User: The target is Late competence development protein: MIKNYMEVIVDDLFPTIIDEYMDICKCDKCIDDIKAIALNNLEPIYVVSEKGNMYAKSNELNVQFRTDVIKELTEAIEIVSQNPRH

The starting nanobody, numbered sequentially along its chain, is: QLQLVESGGGLVQAGGSMRLSCAASGSISGSLMGWHRQAPGKQRELVAAIFGKLPVYDDSVKGRFTISRDNTKNTVYLQMNSLKVEDTAVYYCARLGLYHSGSEDYWGQGTQVTVSS

Predicted starting complex, target first:
């Protein structure tokens, strides 16, 4: 089954990042909007099963890569928190 | 117009420890802060970054270096333990900009760290 490994990375980092924001809406719709905006601004990492996952982990999780994901998530949070669609 | 000033660099023997500080002229709350280093003849590379309480590290320093911040003092720290000769570099503090907002990166002047055997 093909999957986008970037979703795994976003889901891993999201709880710690969102906890830094105390006064924003964190409902399911806002969370979905945040993740969608971030994922649409990140390059997908399509993988097939175990072999692709191991390659993605070894090459795509360097410090600069993780920093880039943090930047996109923080930017998405700021966009959604100012204009929630609920 | 944010200014960043590094301090704490110097000469240390391999296996030793050193703590770098980065004082900001304004608030760093809500900012992504980073430490980069540039060894002679090499490109500047990200060593560690921190957003809020979330640090990330280059694999070459993980377990040896700790990035931290004190938002009330507008200061970022890099605690460096078990130093190796290959850690010798100029270390720069940065406030990292966001890709889509057009915000700029801000850089300090750098502080020299020299690890001797």
């Amino acid at each position: 089954m093909i999957k986008n490994y970037m979703e795994v990375i976003v889901d891993d980092l999201f709880p710690t990042i969102i906890d830094e924001y105390m006064d924003i809406c964190k409902c399911d719709k806002c969370i979905d909007d945040i993740k969608a905006i971030a994922l649409n601004n990140l390059e997908p990492i399509y993988v097939v099963s175990e072999k692709g996952n191991m390659y993605a982990k070894s090459n795509e999780l360097n410090v600069q890569f993780r920093t880039d994901v943090i930047k996109e998530l923080t930017e998405a949070i700021e966009i959604v928190s100012q204009n929630p669609r609920h | 117009q944010l200014q960043l000033v590094e301090s704490g660099g110097g000469l240390v023997q391999a296996g030793g420890s050193m703590r770098l500080s980065c004082a900001a002229s304004g608030s760093i709350s809500g900012s992504l802060m980073g430490w980069h280093r540039q060894a002679p003849g090499k490109q500047r590379e990200l060593v560690a970054a921190i957003f809020g309480k979330l640090p990330v590290y280059d694999d070459s320093v993980k377990g040896r270096f700790t990035i931290s911040r004190d938002n009330t003092k507008n200061t970022v720290y890099l605690q460096m333990n078990s130093l190796k000769v290959e850690d010798t570099a100029v270390y720069y503090c940065a406030r990292l900009g966001l890709y889509h907002s057009g915000s700029e990166d801000y850089w300090g002047q750098g502080t020299q760290v020299t690890v001797s055997s």

Model: All structures and effects here are predicted, and none comes from a measurement.

User: In which direction does the binder mutation L32V push binding?

Model: Nowhere; predicted binding stays about where it is. Leu32 in CDR1 rests against the target's Lys71, and valine keeps that contact, so a smaller hydrophobic side chain appears sufficient. The starting design remains the parent.

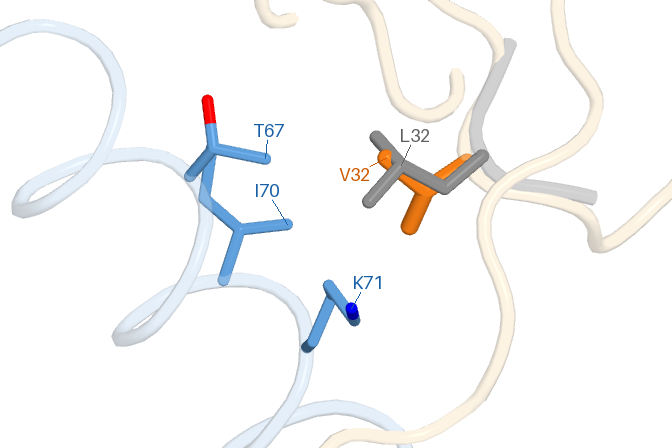
L32V near target Thr67, Ile70 and Lys71, with the old side chain gray, the new one orange and target residues blue. Only one of the repeated predictions is pictured each time, with dashes for its possible hydrogen bonds; the text follows the consensus of the predictions, so the two can differ.

User: Should I expect G52R to leave binding intact, or change it?

Model: Expect a large change for the worse. Gly52 in CDR2 only grazes the target's Glu20. Arginine could in principle pair with that acid, but the variant has no reliable bound pose. The loop may need glycine's small size or backbone freedom.

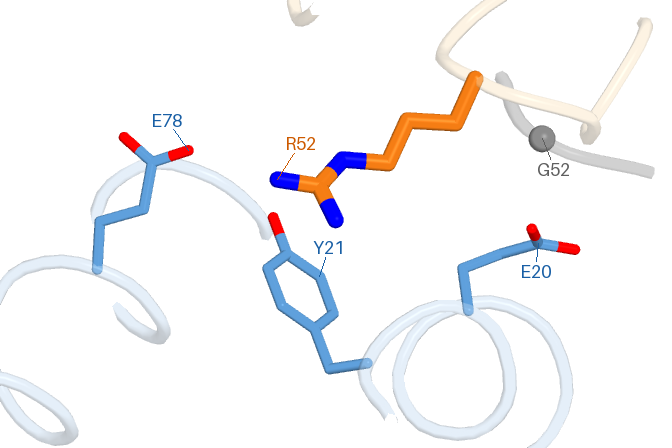
G52R near target Glu20, Tyr21 and Glu78.

User: Does binding rise after S29I, Y99F and S103E together?

Model: No, it is predicted to fall sharply. Ser29 in CDR1 and Ser103 in CDR3 have no steady target contact, while Tyr99 in CDR3 hydrogen-bonds to the target's Asp68 and lies against Lys71. Phenylalanine lacks the hydroxyl for that bond, but with three mutations and no dependable pose, none can be singled out.

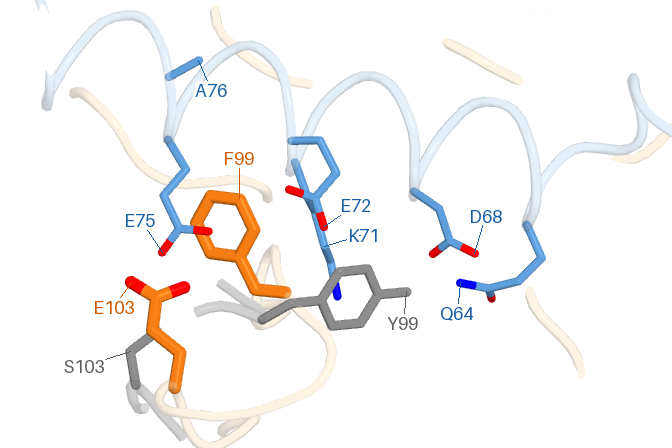
Y99F and S103E laid onto the parent's pose, near target Asp68, Lys71, Glu72 and Glu75.

User: Verdict on L32E?

Model: Strongly detrimental in the prediction. The binder's Leu32 touches the target's Lys71, so a salt bridge might seem possible, yet the glutamate variant cannot be placed with confidence. Leucine probably meets the hydrocarbon part of the lysine, where burying a charge would be costly.

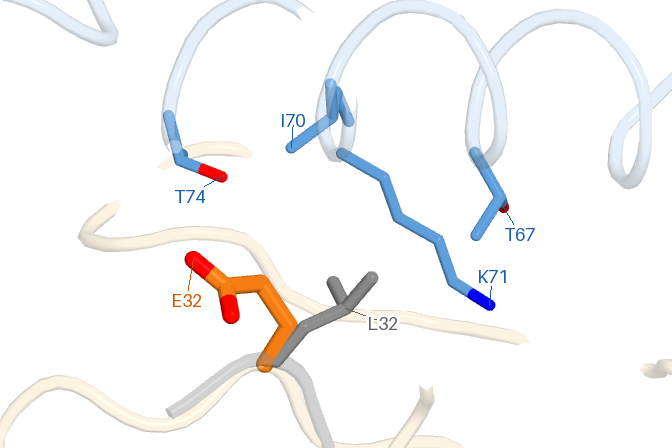
L32E laid onto the parent's pose, near target Thr67, Ile70, Lys71 and Thr74.

User: Give a verdict on G52Q, Y99D and H100N together: tighter, looser, or the same binding?

Model: Much looser, as modelled, with no clear pose. In the parent, Gly52 sits by target Glu20, Tyr99 engages target Asp68 and Lys71, and His100 in CDR3 hydrogen-bonds to target Glu72 and Glu75. Two rings are lost and the new aspartate could repel Asp68, though the individual effects cannot be separated.

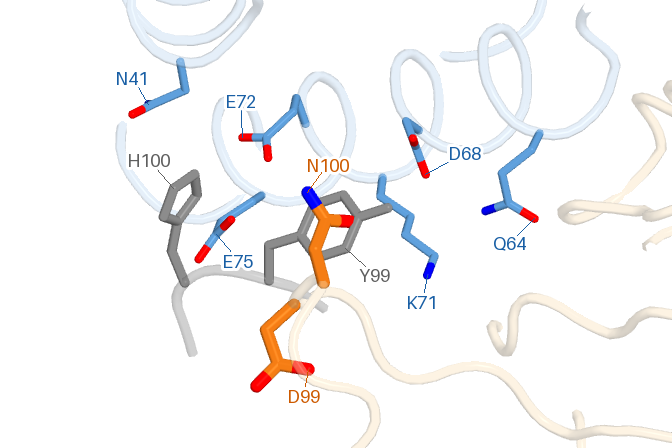
Y99D and H100N near target Asn41, Asp68, Lys71, Glu72 and Glu75.

User: Does the L32Q variant bind more tightly than the parent?

Model: No, it is predicted to bind far less tightly. Leu32's contact with target Lys71 gives way to an uncertain pose. Since neutral glutamine fails as glutamate does, while valine is tolerated, polarity is a likelier problem than charge alone.

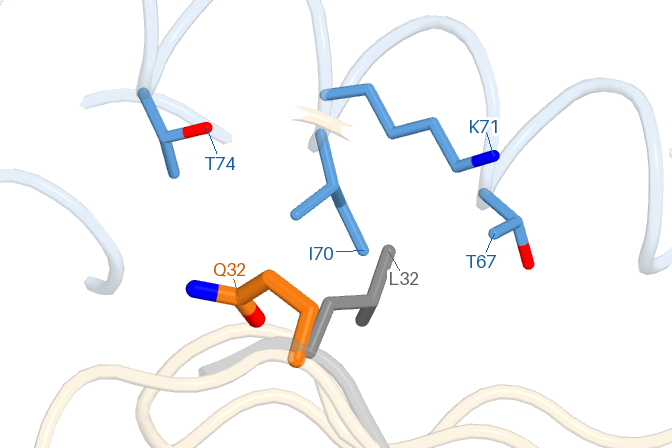
L32Q laid onto the parent's pose, near target Thr67, Ile70, Lys71 and Thr74.

User: In which direction does D58W push binding?

Model: Downward, by prediction. Asp58 in CDR2 leans on the target's Val63. Tryptophan might seem a good partner for valine, but no convincing complex emerges. Its bulk may be hard to fit, although the contacts do not settle the cause.

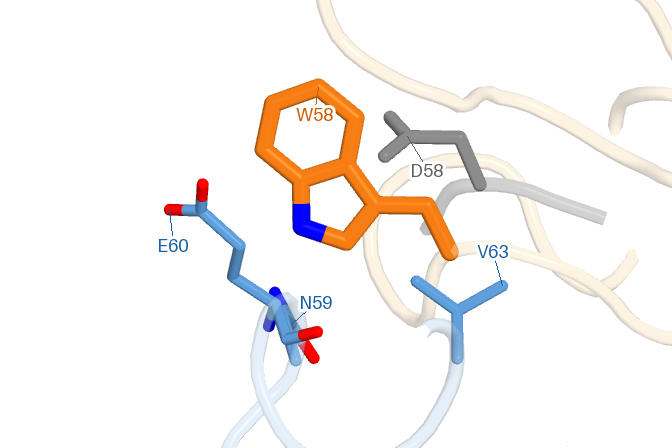
D58W near target Asn59, Glu60 and Val63.

User: Should I expect H100S to leave binding intact, or change it?

Model: Expect it to become much worse. The binder's His100 nestles against target Asn41, Glu72 and Glu75, with a hydrogen bond to Glu72 and a backbone hydrogen bond to Glu75. The serine variant has no trustworthy pose. Serine is probably too short to replace the ring's packing and reach along this acidic stretch of helix.

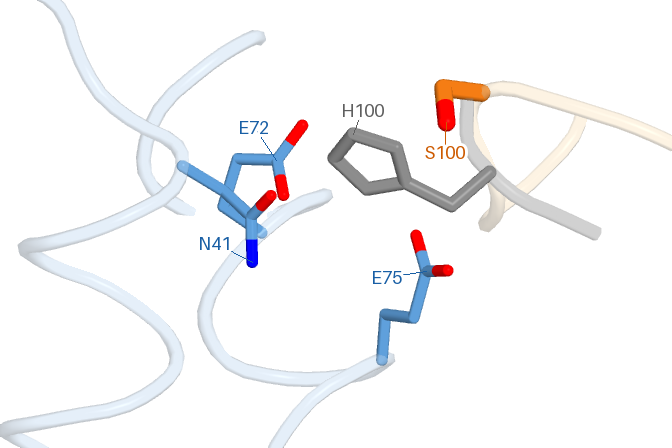
H100S near target Asn41, Glu72 and Glu75.

User: Determine whether binding rises after L54P.

Model: No, computed binding falls steeply. Leu54 in CDR2 covers the target's Thr16, Ile17 and Ile70, a largely hydrophobic patch between helices. With proline, the binder's placement becomes uncertain. Proline both shortens the side chain's reach and constrains the backbone, and either could matter.

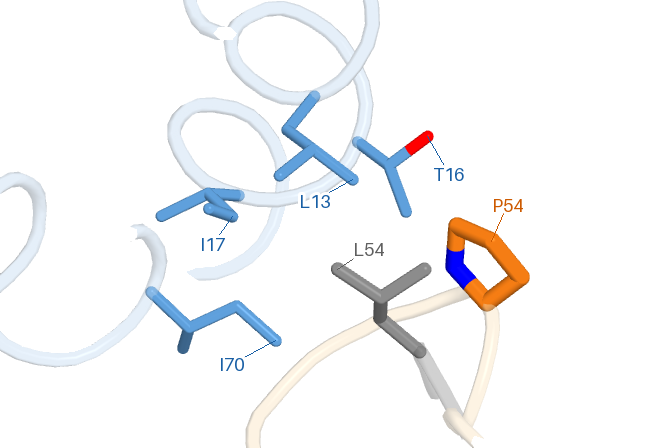
L54P laid onto the parent's pose, near target Leu13, Thr16, Ile17 and Ile70.

User: Verdict on F51D, D58E and S101T together?

Model: Predicted to be very detrimental, with no reliable pose. Phe51 in CDR2 sits among target Ile17, Glu20, Tyr21, Ile70 and Thr74. The binder's Asp58 touches target Val63, and Ser101 in CDR3 brushes target Glu75. Putting an acid into the ring's mostly hydrophobic site is the most drastic change, but this design does not isolate it.

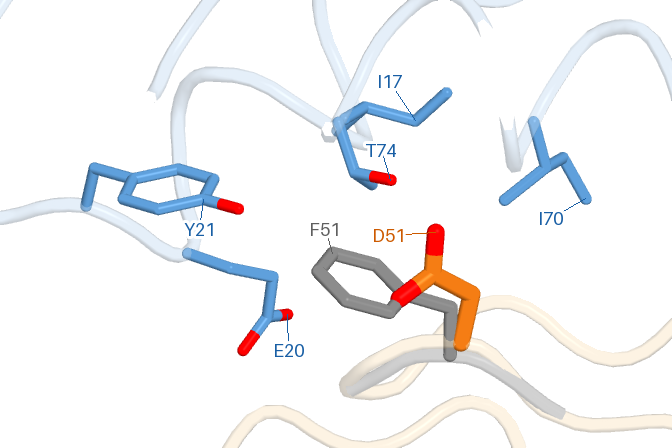
F51D laid onto the parent's pose, near target Ile17, Glu20, Tyr21, Ile70 and Thr74.

User: Give a verdict on G30L: tighter, looser, or the same binding?

Model: Much tighter, as predicted. Gly30 in CDR1 makes no steady contact, whereas leucine reaches the target's Glu20 and Tyr21. The binder's Leu32 also gains a contact with target Ile70. Leucine plausibly extends the nonpolar surface around the binder's Phe51, which touches the same target residues. This design becomes the parent.

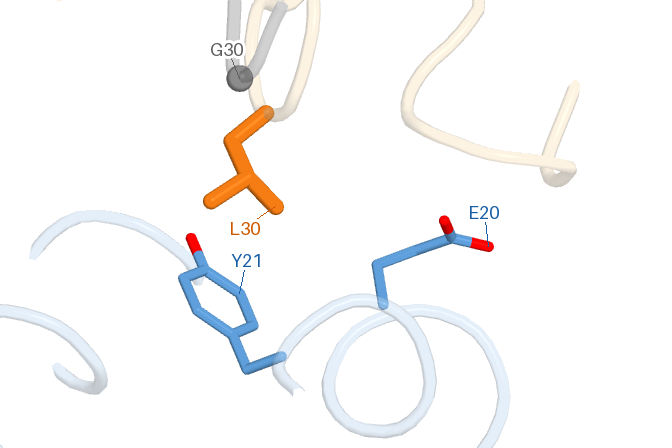
G30L near target Glu20 and Tyr21.

User: Does the variant with P55A, Y99F and E104I bind more tightly than this parent?

Model: Yes, more tightly in the prediction. Phe99 loses tyrosine's hydrogen bond to target Asp68, still lies against Asp68, Lys71 and Glu72, and adds a backbone hydrogen bond to target Glu75. Binder positions 55 in CDR2 and 104 in CDR3 have no steady contact before or after. No single mutation can take the credit, but the hydroxyl looks dispensable here. All three carry forward into the new parent.

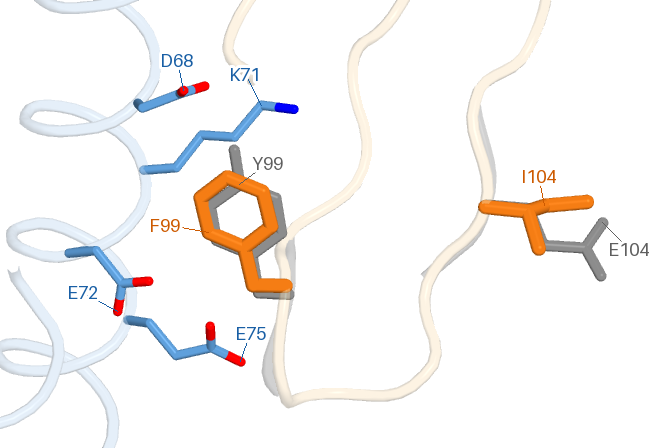
Y99F and E104I, with target Asp68, Lys71, Glu72 and Glu75.

User: In which direction do L54G, D58V and S101H together push binding?

Model: Far downward, as computed. In the parent, Leu54 contacts target Leu13, Thr16, Ile17 and Ile70, Asp58 meets target Val63, and Ser101 has a backbone hydrogen bond to target Glu75. The variant lacks a dependable pose. Uncovering the hydrophobic patch is a plausible cause, but the other mutations may contribute.

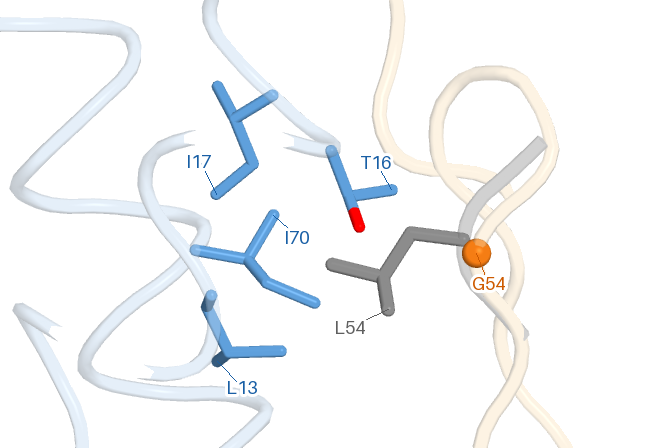
L54G near target Leu13, Thr16, Ile17 and Ile70.

User: Should I expect L30G to leave binding intact, or change it?

Model: Expect a change for the worse. Restoring glycine removes the contacts with target Glu20 and Tyr21, and the binder's Leu32 loses target Ile70. This undoes the contacts that G30L adds, suggesting that leucine still helps in the current parent.

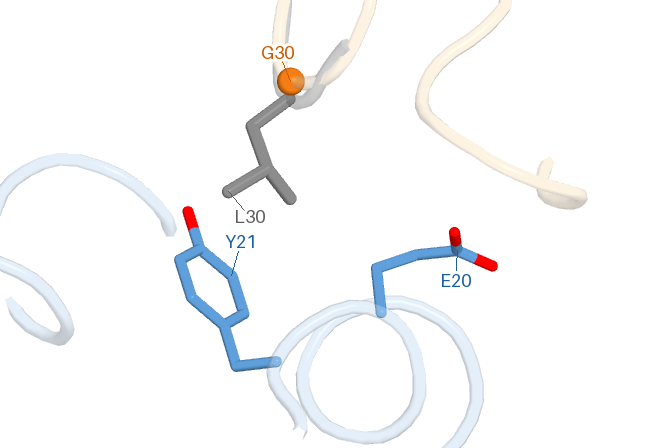
L30G near target Glu20 and Tyr21.

User: Does binding rise after L54G alone?

Model: No, it is predicted to drop greatly. Leucine's hold on target Leu13, Thr16, Ile17 and Ile70 dwindles to a faint touch on Thr16. The binder's Lys53 also loses its backbone hydrogen bond to target Glu20, and its Leu98 loses target Glu75. Leu54 thus seems to help seat the wider interface.

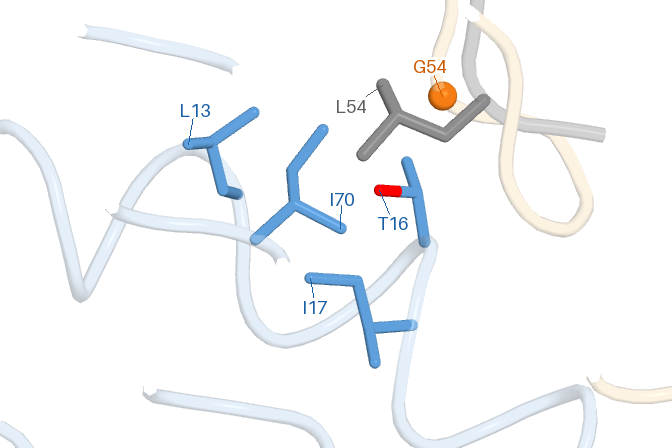
L54G alone, near target Leu13, Thr16, Ile17 and Ile70.

User: Verdict on L54Y?

Model: Detrimental, as modelled. Tyrosine keeps target Leu13, Thr16 and Ile70 but misses Ile17. The binder's Val56 loses target Ile70, while its Leu32 gains target Thr67. The patch appears to fit branched leucine better than a flat ring with a polar tip.

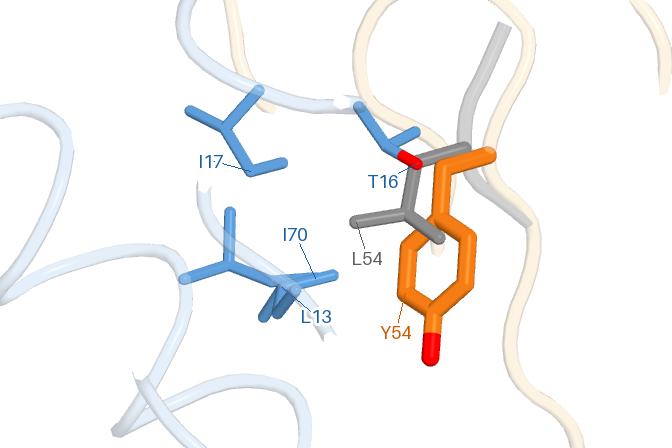
L54Y near target Leu13, Thr16, Ile17 and Ile70.

User: Give a verdict on G52R in the current parent: tighter, looser, or the same binding?

Model: Predicted to be much looser again. The binder's Gly52 only skims target Glu20, and arginine once more leaves the pose unresolved. Improvements elsewhere do not rescue it, which fits a local limit on space or loop shape.

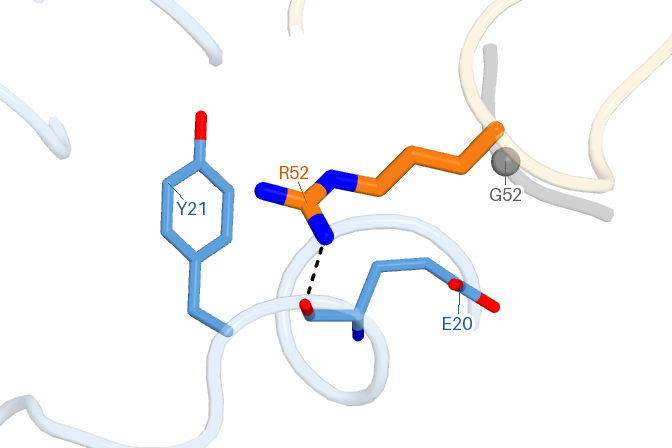
G52R near target Glu20 and Tyr21.

User: Does the L96T variant bind more tightly than the parent?

Model: No, about as tightly, by prediction. Leu96 in CDR3 hardly reaches target Thr67 and Lys71, whereas threonine settles against Lys71. The binder's Leu32 and Ala49 gain target Thr67, but its Leu98 and Phe99 lose Lys71, and Phe99 also loses target Asp68. These shifts may cancel out, and the parent stays.

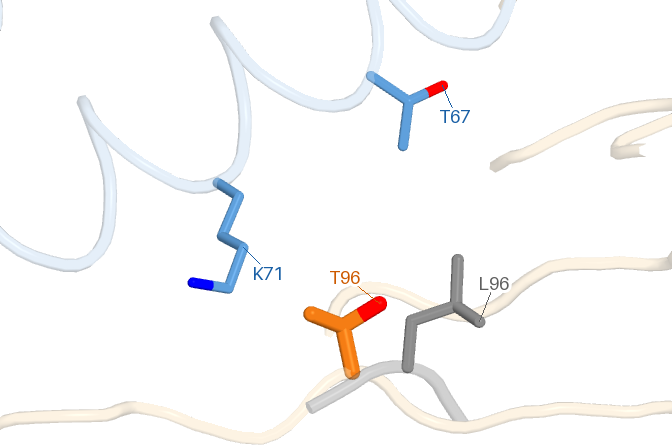
L96T near target Thr67 and Lys71.

User: In which direction does F51T push binding?

Model: Sharply downward in the prediction. The binder's Phe51 spans target Ile17, Glu20, Tyr21, Ile70 and Thr74, while threonine merely grazes Glu20 and Ile70. A new contact between binder Leu98 and target Thr74 does not compensate. The site probably needs a large hydrophobic group to fill it.

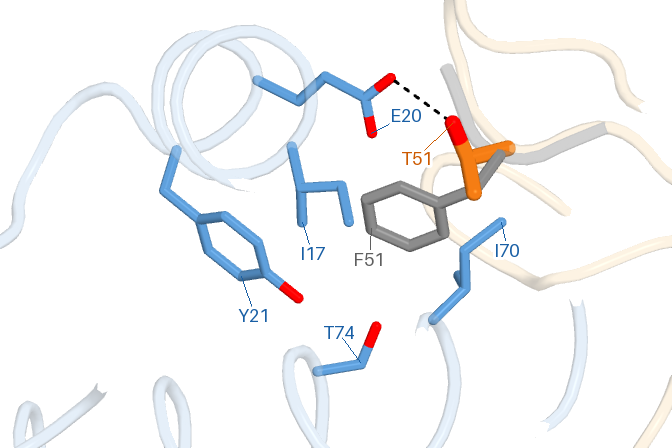
F51T near target Ile17, Glu20, Tyr21, Ile70 and Thr74.

User: Which design is best overall?

Model: The one carrying G30L, P55A, Y99F and E104I. It is predicted to bind far better than the start, with moderate confidence in the modelled interface.

Its sequence is: QLQLVESGGGLVQAGGSMRLSCAASGSISLSLMGWHRQAPGKQRELVAAIFGKLAVYDDSVKGRFTISRDNTKNTVYLQMNSLKVEDTAVYYCARLGLFHSGSIDYWGQGTQVTVSS

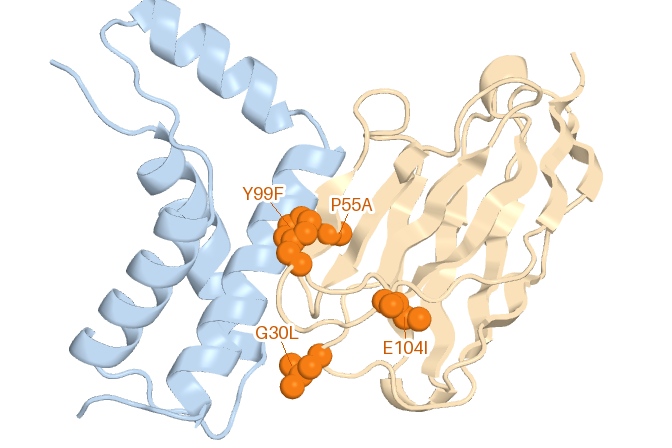
The final complex, with the target pale blue, the binder pale orange and side chains that differ from the start as orange spheres.

User: What does this target want from a binder?

Model: The predictions favor hydrophobic coverage of the target surface around Ile17, Tyr21 and Ile70, supplied by the binder's aromatic Phe51 and branched Leu54 and Leu30. Leucine or valine suits binder position 32, against target Lys71. Along target Asp68 to Glu75, they favor the binder's hydrogen-bonding His100 and, less certainly, an aromatic ring at 99. The binder's Leu46 and Val56 cover target Val63, though neither is varied here.

They argue against polar side chains at binder position 32, shrinking 30, 51, 54 or 100, proline or tyrosine at 54, tryptophan at 58, and arginine in place of Gly52. A nearby opposite charge on the target is not reason enough to add a charged residue.